# Minibinder mutations against a *Pasteurella skyensis* LprI-domain protein

The target was the lysozyme inhibitor LprI N-terminal domain-containing protein from *Pasteurella skyensis*.

Target sequence: MIVQKNLISSNDYLCRAFKALYDEKAEQGKTALLKNSLEQLFELKKTYCAKDQRRYSTCDIWKSAVKEQSATEFSKLDFEQLDRQKNTYCGYGSKFYDACSTLLDVARKKENIIIEQYVKDYESLKKDYNQCVTKLAEIGDSYKLYKQRAKVSKNYPCPQARSARSKLGLPYDNFKTLMD

Starting binder: SDLDEFLELLLEGASPRVKRAFRDALRRNFSKLSPEQIASFFEQLLNVGGPPHRGLRVVVRRRGRRFIVEVFQNGRRIFAFTLTRRELRRLRRR

Predicted structure:
């Protein structure tokens, strides 16, 4: 919104009253829009973001409502669900693109939580692995024999390395390198 | 009156304090604005906040010390009124 500056101090008072009214109407409009689901908000895009309406901030209020509603709805999803939705919201030509950045931000936050847990699991697995190697040394077994026994026995003591690899989504060889 | 209905539409959703402040500011200062400024002012407020009113245009003409305001929706005139200090005082509420 632009207010011309060929102004007297009395116009300053009117500009403040105008802005107060404008801001309250904008907030009421956003509050009303937030009663809609994200899907319903996208149905309203043509009404709020028509070319003849873009100069009146109507589309900006709609975009703000989409950002807030998408953050709410996406926060209910886990990382794998968000990753599966990425193409829907962020792919080329998506009609839902206005929610793309919010999806990516929420997914990144959830990914960071997963990574923090994997670091904790890695530290625990490293401790268990070192204990496993020590016990094998006590019985005279080599690391090679231990590795062969793990292939044959489902119950040998290093199962957490497989679980941590799966949680991180890394190829086993990459995860094994990190452990070494 | 058309002025009454127009102001109800313009102020829809605002708190009583903001409505009173706006009416007071408009009454005190409208004569200092050009017709173009009043038209732009009203058009912006009509299009923010609520369900959008497509095709709303405001035409303002000066006639002496008063303004003739006409509001059109899709080419159809929906409001026509005169802005004077007397009319704005009549609509004041506390």

Nothing was measured experimentally; all structures and outcomes were computational predictions.

## Candidate 1: E to N at position 43, Q to E at position 44

These binder mutations likely left complex formation unaffected, so the starting design remained the reference. In helix 3, N43 packed against target Y56, which E43 had only grazed. E44 kept its predecessor's contact with target F18, added Y22 and Y56, and hydrogen-bonded to S57. Binder P52 lost contact with target T47 and T58, possibly offsetting the gains.

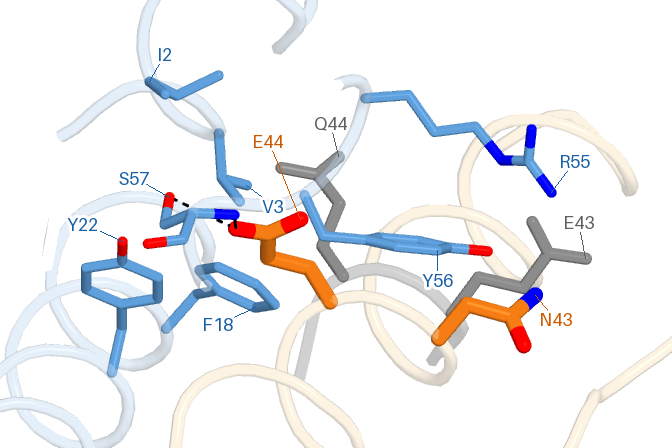
Q to E at position 44 and E to N at position 43 near target F18, Y22, Y56 and S57, with old side chains gray, new ones orange and target residues blue. Throughout, dashed lines are the polar contacts of just the one model drawn; the text counts only contacts that most of the models share.

## Candidate 2: L to D at position 10, E to M at position 43

With these swaps, the binder was predicted to be far weaker than the reference. No reliable binding arrangement emerged. L10, in helix 1, had hydrogen-bonded to target K25 through its backbone, while E43 had hardly engaged the target. Aspartate suits helices poorly and may have disturbed that backbone, though M43 could also have contributed.

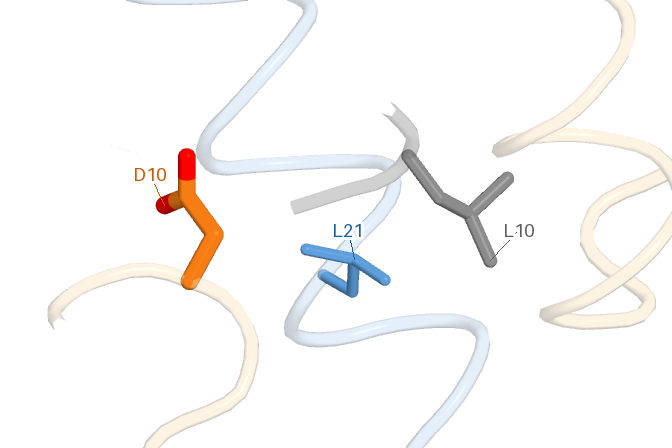
L to D at position 10 near target L21, with the variant overlaid on the earlier pose.

## Candidate 3: A to S at position 14, F to G at position 41, E to D at position 43

In predicted binding, this variant was unchanged, and it was not kept. The loop residue S14 added a hydrogen bond to target E24, although binder S15 lost one. G41 gave up most of the phenylalanine's packing against target L14 and F18. D43 formed a salt bridge with target R55 and a hydrogen bond to Y56. These polar gains, with extra packing from binder F22, L26 and L33, may have compensated for the missing ring.

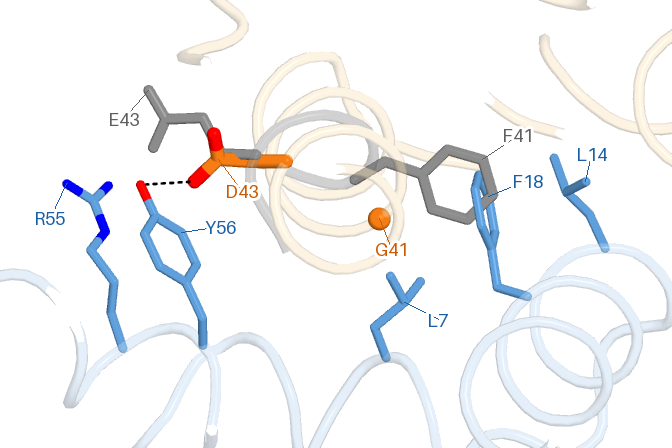
F to G at position 41 and E to D at position 43 near target L14, F18, R55 and Y56.

## Candidate 4: S to D at position 15, L to D at position 45

Once mutated, the binder was expected to grip far more loosely than the reference. The model could not place it confidently. S15 had hydrogen-bonded to target E24, which an aspartate would tend to repel. L45, in helix 3, had nestled against target F18, L21 and Y22, where burying a charge would be costly. Either mutation could explain the result.

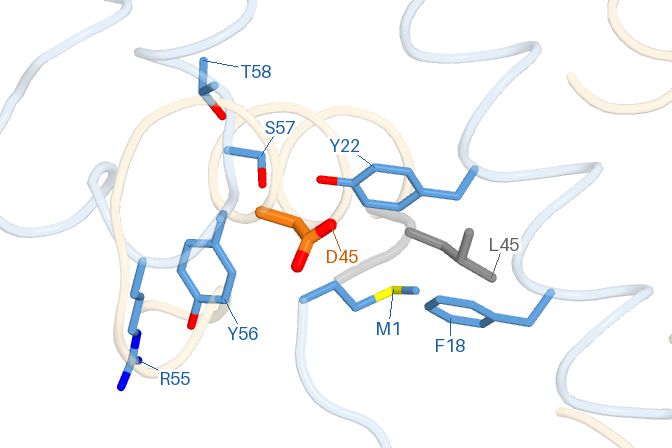
L to D at position 45 near target F18 and Y22, with the variant overlaid on the earlier pose.

## Candidate 5: N to Q at position 47, V to Y at position 48, P to S at position 52

The modelled grip loosened sharply, leaving no trustworthy pose, and the reference stood. N47 had rested against target Y56, V48 against Y22, K25 and A26, and P52 against T47, Y48 and T58. A tyrosine may have been too bulky for the valine's site, but the three effects could not be separated.

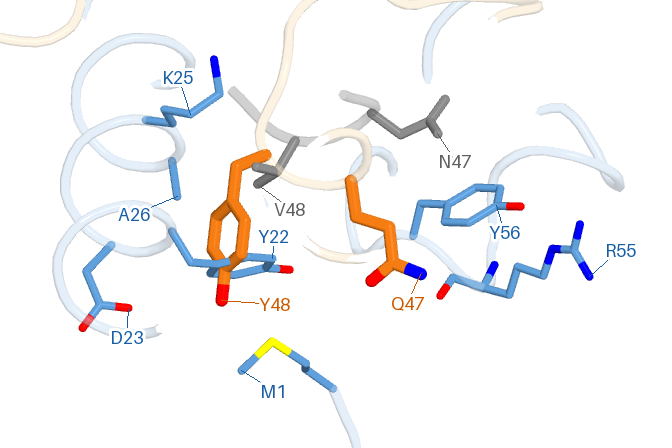
V to Y at position 48 and N to Q at position 47 near target Y22, K25, A26 and Y56, with the variant overlaid on the earlier pose.

## Candidate 6: A to M at position 21, N to T at position 29, Q to L at position 44

This combination likely made little difference to complex formation and was not retained. In helix 2, the longer M21 reached target R16 and A17, while T29 largely lost the asparagine's packing on target L14. L44 contacted target F18, Y22 and Y56, as E44 had, suggesting that this aromatic patch accepted both polar and nonpolar partners.

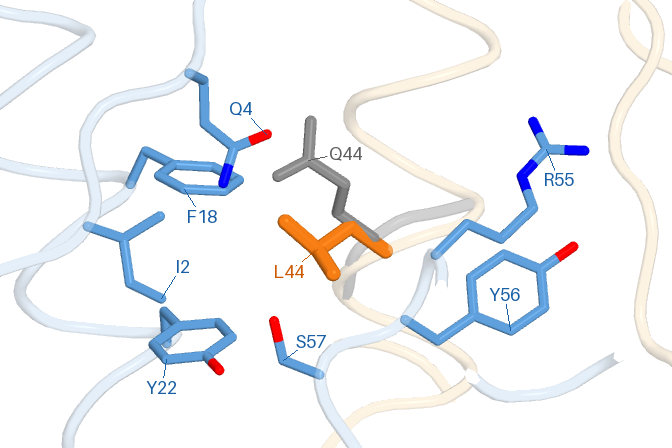
Q to L at position 44 near target F18, Y22 and Y56.

## Candidate 7: E to R at position 12, G to Q at position 50, R to Q at position 54

With these loop mutations, the binder ended up stronger in prediction and became the reference. The backbone hydrogen bond from position 12 moved from target K25 to Q28. Q50, like the glycine, only brushed target Y48, and Q54 lost the arginine's hydrogen bond to the target K46 backbone. Elsewhere, binder D24 gained a hydrogen bond to target Y13, and binder E43 packed against Y56. The benefit may have been indirect, since no new side chain made a substantial contact.

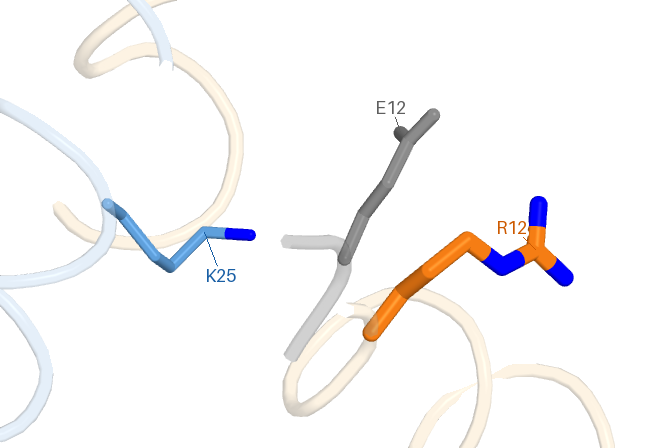
E to R at position 12 near target K25.

## Candidate 8: A to V at position 25, N to Y at position 47

Computed binding was impaired, so neither mutation was kept. In helix 2, V25 added target A17 to the alanine's contacts with Y13 and L14. Y47 packed on target Y56, as the asparagine had. However, binder D24 lost its bond to target Y13, and binder E43 its packing on Y56. The larger side chains may have displaced these neighbors.

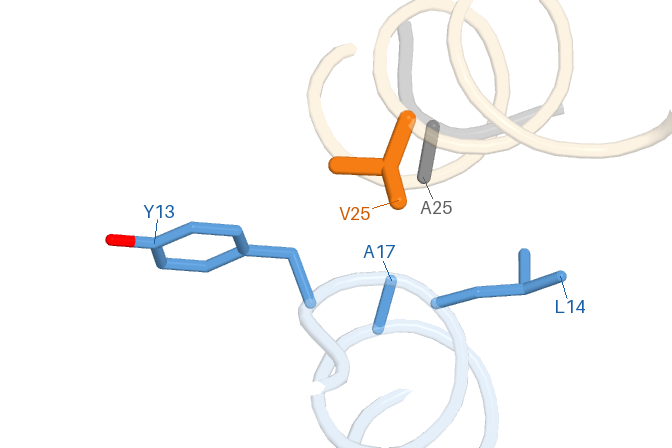
A to V at position 25 near target Y13, L14 and A17.

## Candidate 9: L to Y at position 10, F to S at position 22

After these mutations, the binder was predicted to hold the target much more loosely than the reference did. No dependable complex was found. F22, in helix 2, had covered target F18 and L21, which a small polar serine could hardly do. Y10 might also have disturbed the backbone hydrogen bond to target K25.

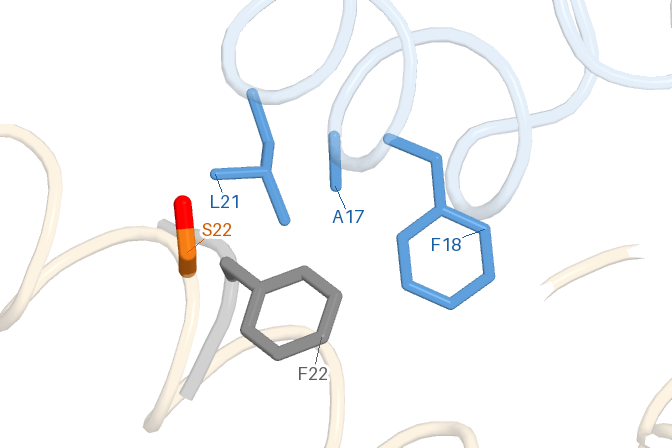
F to S at position 22 near target A17, F18 and L21.

## Candidate 10: D to A at position 24, K to R at position 32, G to A at position 55

The predicted grip neither tightened nor loosened, and the reference stayed. A24 lost the hydrogen bond to target Y13, R32 lost the lysine's faint contact with target N11, and position 55 remained off the interface. The Y13 bond therefore appeared dispensable and was unlikely to explain candidates 7 or 8 by itself.

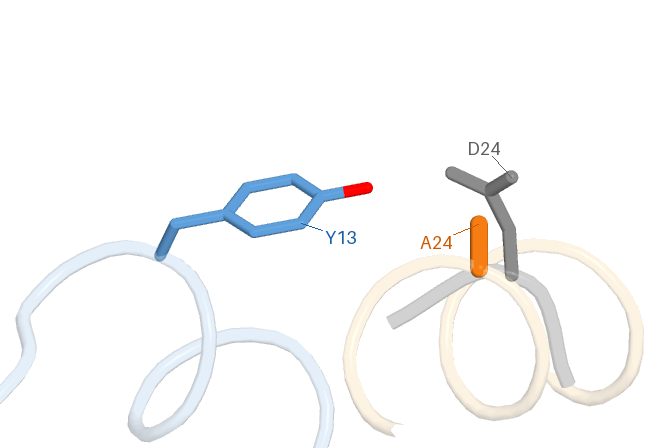
D to A at position 24 near target Y13.

## Candidate 11: L to E at position 11, F to Y at position 22, E to R at position 43

These mutations likely disfavored complex formation strongly and were discarded. E11, in helix 1, scarcely reached target L21, where the leucine had packed. Y22 of the binder kept target L21 but lost F18. R43 traded the glutamate's interactions with target R55 and Y56 for a salt bridge with D52, and the binder shifted position. Added polarity on the hydrophobic face and the charge reversal were both plausible causes.

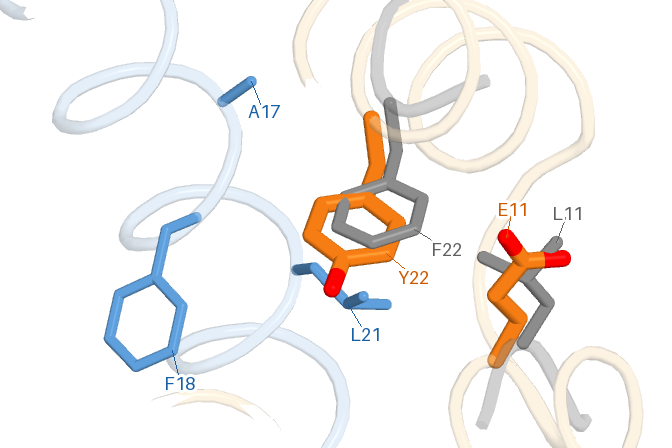
F to Y at position 22 and L to E at position 11 near target A17, F18 and L21.

## Candidate 12: P to S at position 52, L to K at position 56

These loop swaps gave a stronger predicted binder, which became the reference. S52 kept packing on target T47 and Q53 and formed a backbone-to-backbone hydrogen bond with T47, while losing the proline's Y48 contact and bond to Q53. K56 made no lasting contact, and the leucine had only skimmed target Y56.

The backbones of binder N47 and G49 also bonded to target T58, and binder R57 no longer sat near the like-charged target R55. Replacing proline frees a backbone NH and may have let the loop settle, although K56 could have shared the credit. In hindsight, S52 seemed an unlikely sole cause of candidate 5's result.

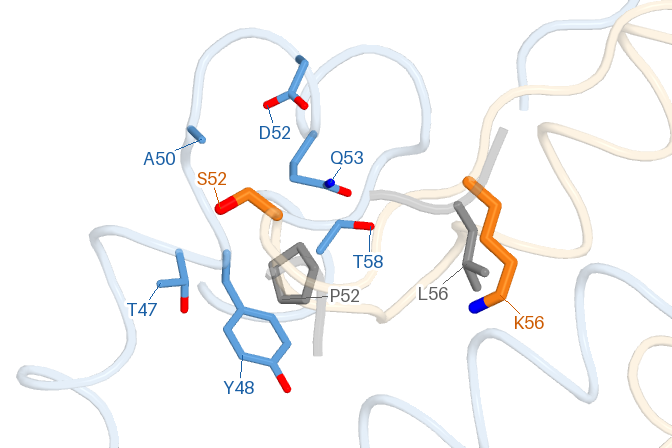
P to S at position 52 and L to K at position 56 near target T47, Y48, Q53 and T58.

## Candidate 13: F to M at position 41, Q to F at position 44

Modelled binding was essentially unchanged, and the reference was retained. M41 kept target L14 and F18 but lost L7. F44 added target V3 and Q4 to the glutamine's contacts with F18, Y22 and Y56. Again, broader contact at position 44 came without a net gain.

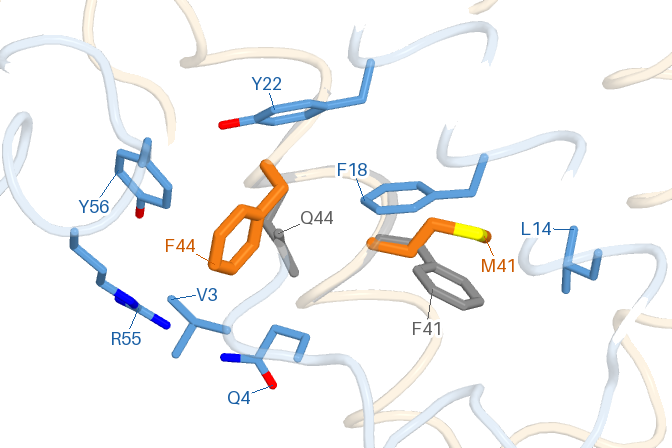
Q to F at position 44 and F to M at position 41 near target V3, Q4, L14, F18, Y22 and Y56.

## Candidate 14: P to F at position 51, S to N at position 52

With this pair in place, the binder was expected to grip far more loosely than the reference. Its placement became unreliable. P51 had packed against target T47 and Y48, beside the backbone bond from S52 to T47. Losing proline's rigidity or enlarging either side chain may have spoiled the loop's fit.

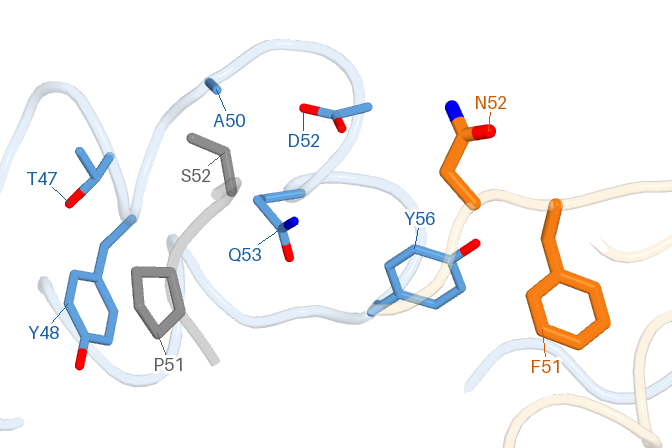
S to N at position 52 and P to F at position 51 near target T47, Y48 and Q53, with the variant overlaid on the earlier pose.

## Candidate 15: A to R at position 14, F to W at position 41

The computed grip loosened greatly, and the variant was dropped. Where alanine had made only glancing contacts, R14 packed on target L21, formed a salt bridge with E24 and hydrogen-bonded to Q28. W41 kept target L14 and F18, trading L7 for C15. Meanwhile, binder R12 lost its bond to target Q28, and binder S15 its bonds to E24. The arginine may have displaced these partners, or the tryptophan may have been too large.

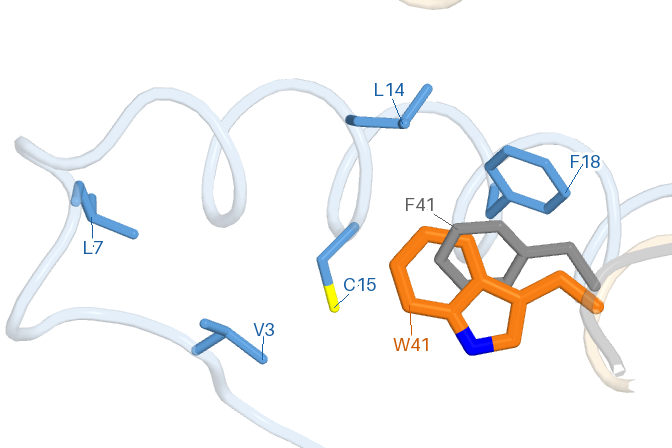
F to W at position 41 near target L7, L14, C15 and F18.

## The final design

Candidate 12 was the best overall, with a confidently modelled interface and far better predicted binding than the start. It carried E to R at position 12, G to Q at position 50, P to S at position 52, R to Q at position 54 and L to K at position 56.

Final binder: SDLDEFLELLLRGASPRVKRAFRDALRRNFSKLSPEQIASFFEQLLNVGQPSHQGKRVVVRRRGRRFIVEVFQNGRRIFAFTLTRRELRRLRRR

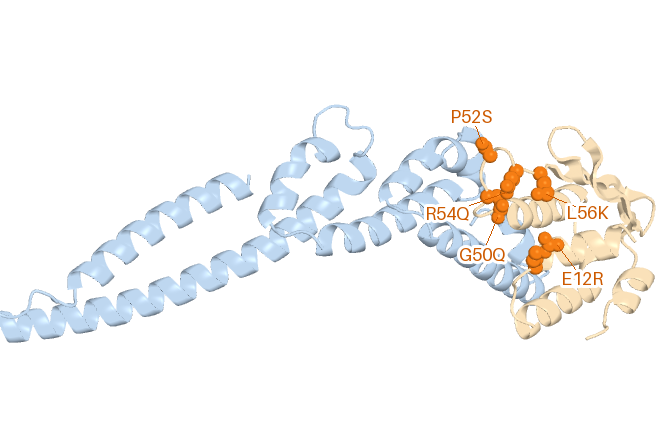
The final complex, with the target pale blue, the binder pale orange and side chains that differ from the start as orange spheres.

## What the predictions favored

The predictions favored hydrophobic binder residues L11, V18, F22, L45 and V48 over the target surface formed by F18, L21 and Y22. Small A25 suited target Y13 and L14. Position 41 accepted phenylalanine, methionine or, with accompanying mutations, glycine, and position 44 accepted varied chemistry.

Around this core, the model favored hydrogen bonds, mostly through the binder's backbone: L10 to target K25, R12 and G13 to Q28, S15 to E24, N47 and G49 to T58, and S52 to T47. Compact P51 and S52 suited the loop against target T47, and an acidic or neutral polar residue at position 43 suited target R55 and Y56.

The patterns to avoid, all inferred from combined mutations, were polar or charged replacements at positions 11, 22 and 45, an acid facing target E24, replacement of L10, and added bulk at positions 14, 25, 41, 47, 48 or 51. Extra side-chain contacts alone did not reliably improve predicted binding.